Side-chain requirements for a minibinder against a phage portal protein

The starting design is a 69-residue helical minibinder, modelled with its second and third helices lying against a phage portal protein from Paenibacillaceae. The target sequence may represent a single domain of that protein.

Target sequence: MSMKMFFADNAVQAEPQDVVVSDRFLDASGRPAAWKLRAISEELNEEIRGASTKRTKGKGSSGVPELDYNAYLGRMVAACVVYPDLNDAELQQSYGVRGASAVVRKMLLAGEFANLAAKVQEINGFDRDVSEISDEVKN

Starting design: MTTYERLLEKARRLIRSLPGITPRLFNEFMFRAHILVNIFVVRSADAGWTEEEKDLVVERLVERVARRQ

Here is the predicted structure of the unmutated complex.
């Protein structure tokens, strides 16, 4: 058969995953509200990495590109959160910040943010090497 | 110093020592190291990992990152 399985209409669309990120945000029933997290395309990942890359001051305009990993991580997390809507202006105002990356860092305890970031990277498939190596070391 | 900071610093030293490392490769490898160490530190927080086992994981991660050049 041809390569039709690779065409956009035939590619399996990943569904967002429901994840409890924090016990501090309760739904109407008093249970921790789930966040909805998605994977992003490599095209969007490249845009986020580019937006988080700066050139160090040096000789001329051709300085070495340097990734600001903290800026990248915040933007990556924000792009992957479908719910709650981190771009909602009222949400951001309630935390006294502007920007989806800033609001998610204000909403979460440090450990909660670390767990969310790791989960987002797992959803996007960055974790396979870690799993394989971890198994080898503990084997 | 946090476990994350310790392991990331170990990764940084290993990457800096790689034969033929350039500033551009260093930045690319550090990008991958940040991601991988972050995932590992979160996953290992409750597990009974010794410091020696954690160090070995980081060594293997750097080797794999460098192999993909």
């Amino acid at each position: 058969m041809s390569m039709k399985m690779f065409f956009a209409d035939n590619a399996v669309q990943a569904e967002p995953q429901d994840v409890v990120v924090s016990d501090r945000f309760l739904d109407a029933s008093g249970r921790p509200a789930a966040w909805k997290l998605r994977a992003i395309s490599e095209e969007l990942n490249e845009e986020i990495r580019g937006a988080s890359t700066k050139r160090t001051k040096g000789k001329g305009s051709s300085g070495v590109p340097e990734l600001d990993y903290n800026a990248y991580l915040g933007r990556m997390v924000a792009a992957c959160v479908v719910y709650p809507d981190l771009n909602d202006a009222e949400l951001q105002q309630s935390y006294g910040v502007r920007g989806a990356s800033a609001v998610v860092r204000k909403m979460l305890l440090a450990g909660e943010f670390a767990n969310l970031a790791a989960k987002v990277q797992e959803i996007n498939g960055f974790d396979r090497d870690v799993s394989e190596i971890s198994d080898e070391v503990k084997n | 110093m946090t476990t994350y900071e310790r392991l990331l610093e170990k990764a940084r030293r290993l990457i800096r020592s790689l034969p033929g490392i350039t500033p551009r490769l260093f930045n690319e490898f550090m990008f991958r190291a940040h991601i991988l160490v972050n995932i590992f530190v979160v996953r290992s927080a409750d597990a009974g990992w010794t410091e020696e086992e954690k160090d070995l994981v980081v060594e293997r991660l750097v080797e794999r990152v460098a192999r993909r050049q």

Binder helix 2 spans two regions of the target, one formed by Arg49 and residues between Val64 and Tyr72, the other running from Ala118 to Ser131. The following binder loop and helix 3 lie along the target's helical stretch from Asp129 to Lys138. All structures and outcomes here come from computation, and none reflects a measured affinity. Each variant is made from and compared with the current lead, initially the starting design.

1. G48H and W49N, in the loop after helix 2, make predicted binding much weaker. Binder Trp49 rests against target Ser134, Val137 and Lys138, whereas the smaller, polar asparagine only grazes Lys138. The backbone hydrogen bond from binder position 48 to Lys138 disappears, as does the contact between binder Leu61 and target Val130. Losing either the aromatic surface or glycine's backbone freedom could be responsible.

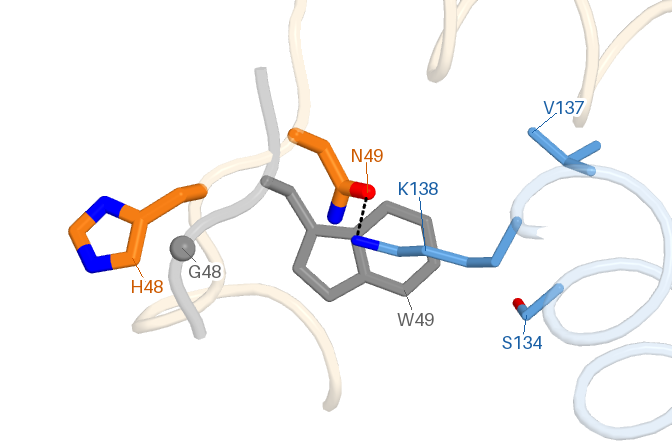
G48H and W49N beside target Ser134, Val137 and Lys138, with old side chains in gray, new ones in orange and target residues in blue. In every panel, a dashed line is a polar contact in that particular model; only those that persist from model to model count as bonds in the text.

2. A47Q, in the same loop, leaves predicted affinity essentially unchanged. Binder Ala47 has no lasting contact with the target, and the longer glutamine merely brushes target Lys138. The position appears peripheral, and the mutation is not kept.

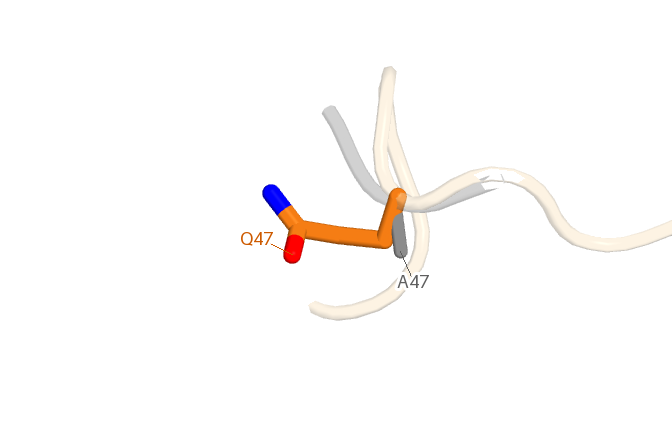
A47Q, with no target residue near enough to be drawn.

3. H34K, in helix 2, is strongly disfavored by the calculation. Both histidine and lysine lie against target Tyr69, while elsewhere binder Arg32 loses its salt bridge to target Asp129. A flexible, charged chain may suit this setting less well than a compact ring, but the contacts do not clearly explain so large a penalty.

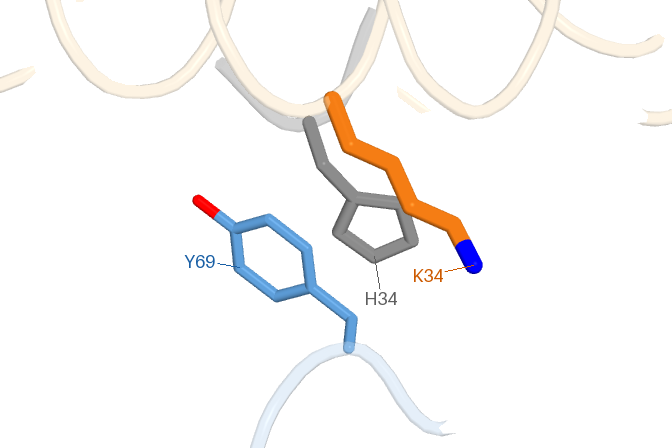
H34K beside target Tyr69.

4. With I39E in helix 2 and L56F in helix 3, the design comes out far behind in the prediction. In the current lead, binder Ile39 nestles among target Gln121, Phe126, Asp127 and Val130, and binder Leu56 meets target Val137. The variant cannot be placed reliably on the target, so its contacts are unknown. A carboxylate in a partly nonpolar site beside Asp127 is a plausible cause, although the bulkier phenylalanine may contribute.

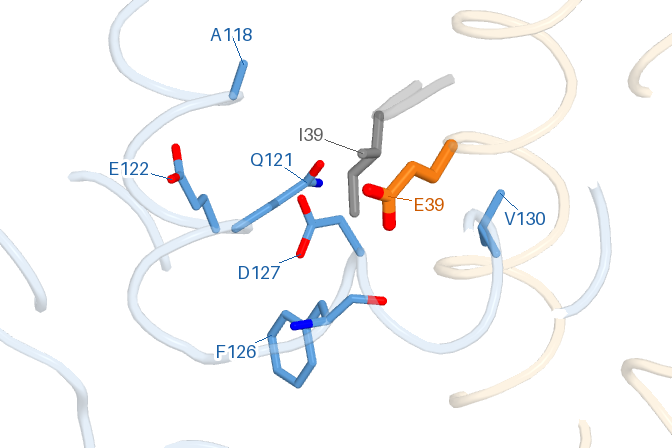
I39E among target Ala118, Gln121, Glu122, Phe126, Asp127 and Val130.

5. I39N alone sharply decreases predicted affinity. Again the calculation finds no dependable binding arrangement. Because asparagine is neutral and of broadly similar size to isoleucine, the result suggests that the site around target Phe126 and Val130 needs a hydrophobic partner, and that polarity is costly even without a charge.

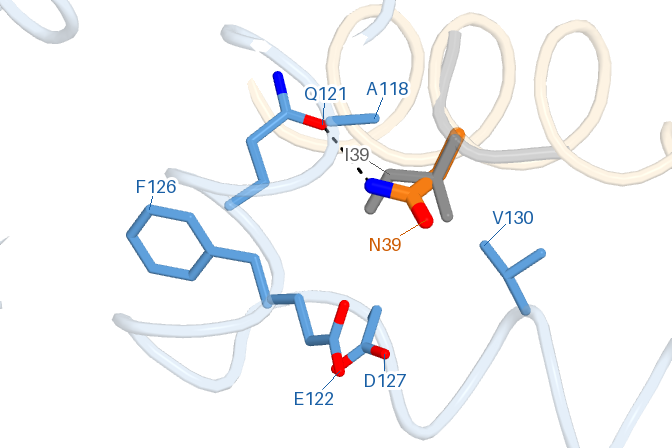
I39N among target Ala118, Gln121, Glu122, Phe126, Asp127 and Val130.

6. R32H, in helix 2, comes out about level with the current lead and is not adopted. Histidine gives up the salt bridge to target Asp129 without forming a stable replacement, and binder Arg68 now sits near the similarly charged target Arg128. The bridge seems dispensable, which makes its loss an unlikely explanation for variant 3.

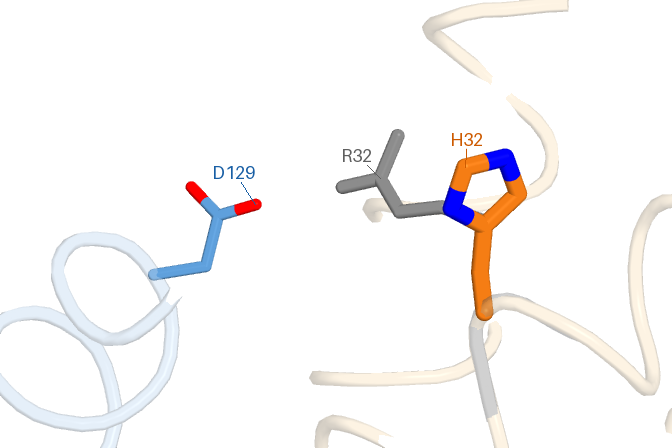
R32H beside target Asp129.

7. Combining F31P with R32H makes predicted binding far weaker. Binder Phe31, in helix 2, fits against target Arg49, Leu67 and Tyr72, but proline reaches only Leu67. Binder His32 again lacks a partner, and binder Glu28 loses its salt bridge to Arg49. Since R32H alone is tolerated, the proline is the likely cause, through lost aromatic surface, distortion of the helix or both.

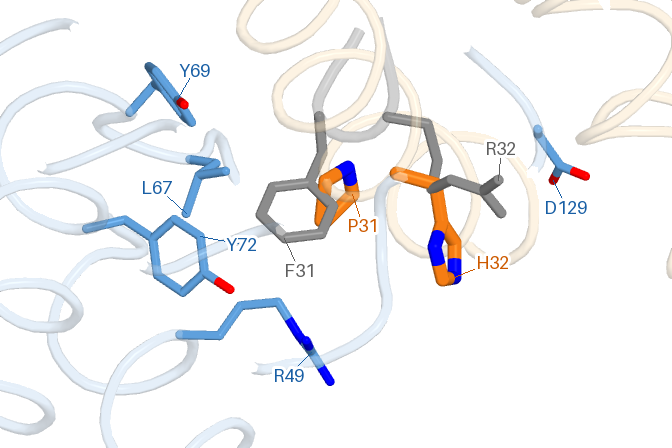
F31P and R32H with target Arg49, Leu67, Tyr69, Tyr72 and Asp129.

8. F31T is disfavored by the calculation. Like proline, threonine retains only the contact with target Leu67, and the salt bridge between binder Glu28 and target Arg49 is again absent. The shared pattern suggests that the phenyl ring both fills this site and helps position Arg49 for its acidic partner.

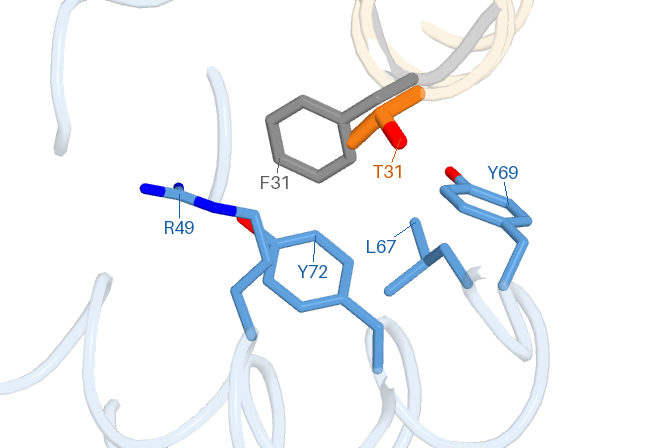
F31T with target Arg49, Leu67, Tyr69 and Tyr72.

9. Predicted affinity decreases greatly with Y4S in helix 1 and R43E in helix 2. Binder Arg43 forms salt bridges with target Glu122 and Asp127 and a hydrogen bond with Ser131; glutamate instead places a negative charge near Asp127. Binder Ser4 loses the tyrosine's marginal contact with target Tyr69, while binder Arg32 and Ile35 disengage from target Asp129 and Gln121, respectively. Charge reversal is the more persuasive explanation, though it is not tested alone.

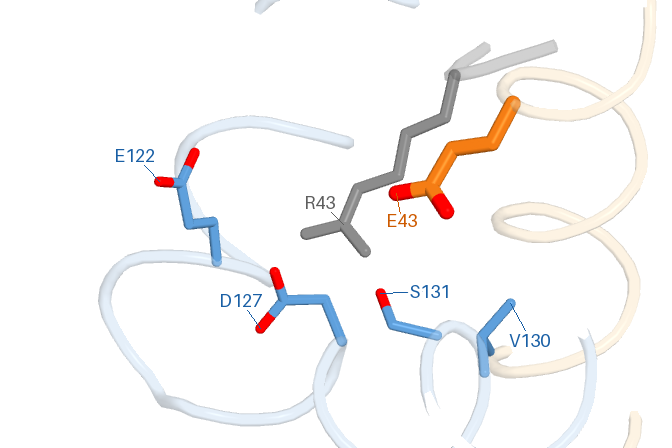
R43E with target Glu122, Asp127, Val130 and Ser131.

10. R32N makes no appreciable difference to predicted binding. Asparagine, like histidine, loses the salt bridge to target Asp129 and finds no other regular partner. This supports the view that the ion pair contributes little, perhaps because water competes for both charges. The starting design remains the current lead.

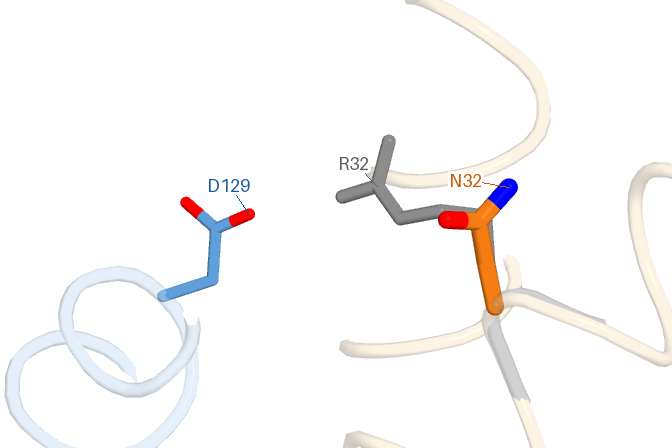
R32N beside target Asp129.

11. R24K in helix 2 together with R68K in helix 3 is neither favored nor disfavored by the calculation. Binder position 24 does not consistently engage the target with either residue, and position 68 loses only a glancing contact with target Asp129. Both exchanges preserve charge at the margins of the interface, and neither is carried forward.

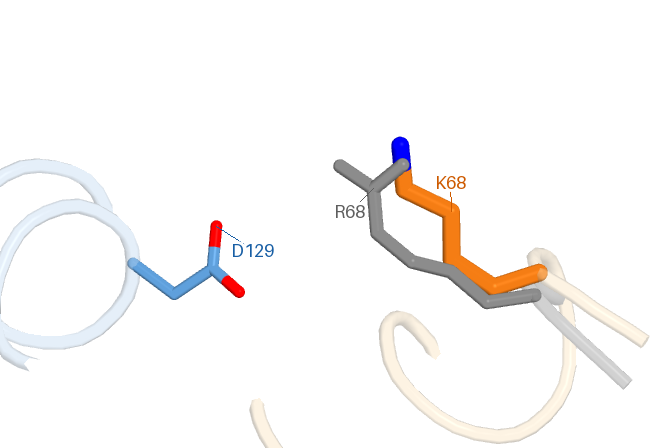
R68K beside target Asp129.

12. F40Y, in helix 2, falls far behind in the prediction. Either ring contacts target Val130, but with tyrosine the backbone hydrogen bond between binder Gly48 and target Lys138 is lost. The added hydroxyl may be hard to accommodate and may displace the neighboring loop, although the contacts explain the size of the effect only in part.

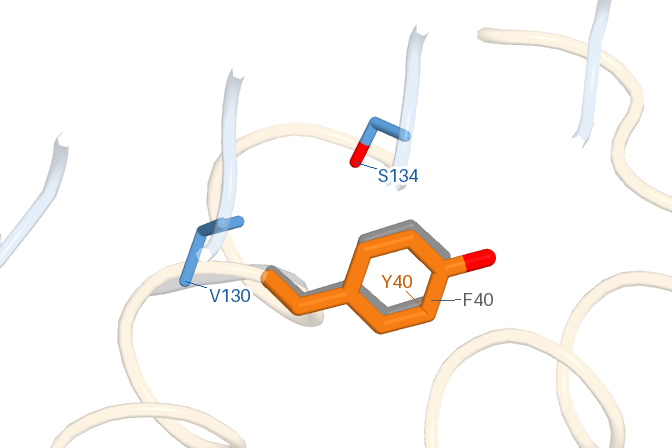
F40Y with target Val130 and Ser134.

13. I35P, in helix 2, increases predicted affinity, and this variant becomes the current lead. Proline keeps the contacts that isoleucine makes with target Gln121 and Phe126. Around it, binder Met30, Leu36 and Asn38 gain close contacts with target Tyr69, Phe126 and Gln121, respectively. Binder Arg32 loses its salt bridge, and Arg43 lies less snugly against target Asp127 while remaining paired with it. Proline usually destabilizes helices, but here a local bend may seat its neighbors better.

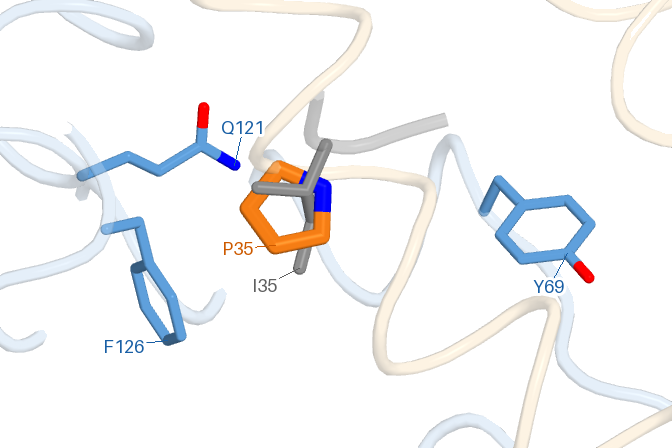
I35P with target Tyr69, Gln121 and Phe126.

14. Adding E53Q in helix 3 leaves predicted binding about the same. Glutamine stays against target Val137 but gives up the contact and salt bridge with Lys138, while binder Val42 gains a contact with target Asn115. The negative charge appears unnecessary, or its loss is offset. The mutation is not retained.

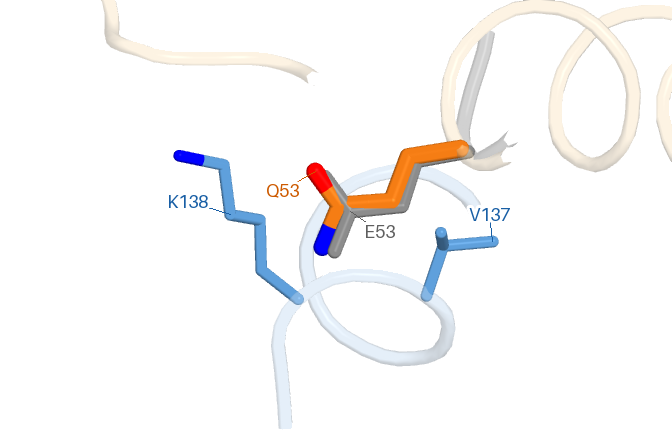
E53Q with target Val137 and Lys138.

15. Predicted binding is weaker with L36V and R43L, both in helix 2. The shorter valine keeps target Val130 but no longer reaches Phe126. Binder Leu43 cannot reproduce arginine's polar bonds to target Glu122, Asp127 and Ser131, and only skims Val130 and Ser134. Binder Phe40 and Leu61 also withdraw from Val130. New contacts, from binder Ile39 to target Ala118 and binder Arg64 to target Glu136, apparently do not compensate, and the cost cannot be assigned to either mutation alone.

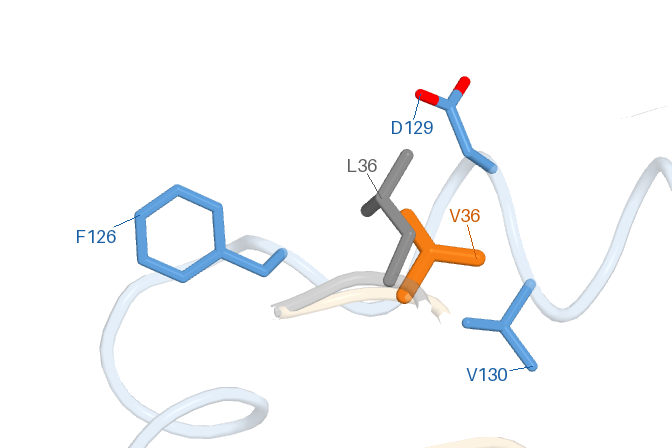
L36V with target Phe126, Asp129 and Val130.

16. N27Q and H34K, both in helix 2, come out ahead in the prediction and are kept. Binder Gln27 preserves the hydrogen bond to the backbone of target Pro65, and its longer chain also meets Val64. Binder Lys34 stays against target Tyr69, without histidine's contact to Leu73, and binder Phe31 now reaches Tyr69 too. Binder Pro23, Met30 and Asn38 lose their packing against target Val64, Tyr69 and Gln121, respectively. H34K is strongly disfavored in the starting design, so its effect probably depends on Pro35, Gln27 or both; neither new mutation can be credited separately.

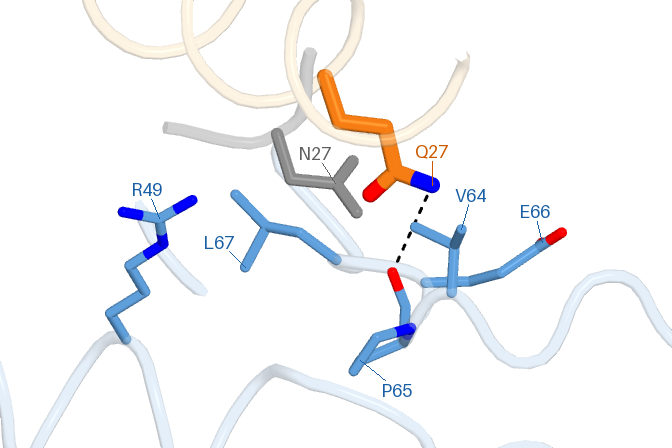
N27Q with target Arg49, Val64, Pro65, Glu66 and Leu67.

The best design overall is variant 16, which carries N27Q, H34K and I35P. Its interface is modelled with confidence, and its predicted binding is stronger than that of the starting design.

Final design: MTTYERLLEKARRLIRSLPGITPRLFQEFMFRAKPLVNIFVVRSADAGWTEEEKDLVVERLVERVARRQ

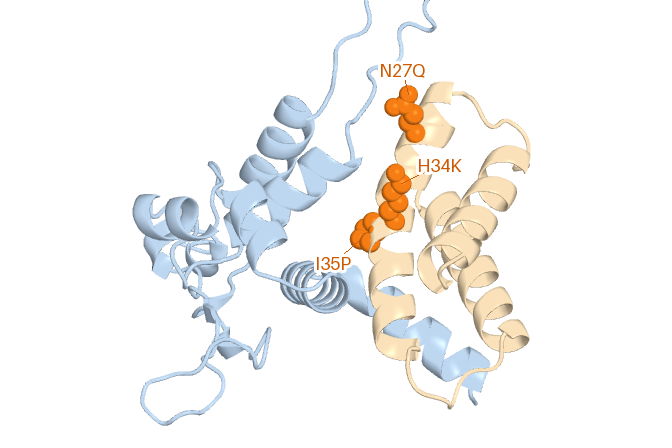
The final complex, with the target in pale blue, the binder in pale orange and the side chains changed by N27Q, H34K and I35P as orange spheres.

Against this target, the predictions favor a hydrophobic face on helix 2 with polar partners at either end. Binder position 31 prefers an aromatic ring against target Arg49, Leu67, Tyr69 and Tyr72, position 39 a nonpolar side chain beside Phe126 and Val130, and position 40 phenylalanine over tyrosine. Paired mutations also support, less directly, keeping binder Leu36, a positive Arg43 facing target Glu122 and Asp127, and the Gly48 and Trp49 loop against target Lys138. Proline is favored over isoleucine at position 35 and, with it present, so is the combination of Gln27 and Lys34. Helix 3 supplies nonpolar contacts to target Ile133 and Val137, although these are little tested.

The calculation disfavors polar residues at position 39, threonine or proline at 31, tyrosine at 40 and Lys34 alone in the starting design, as well as the variants that remove Arg43 or Trp49. It is largely indifferent to the changes tried at positions 24, 32, 47, 53 and 68, which suggests that a close nonpolar fit matters more here than the salt bridges made by binder Arg32 and Glu53.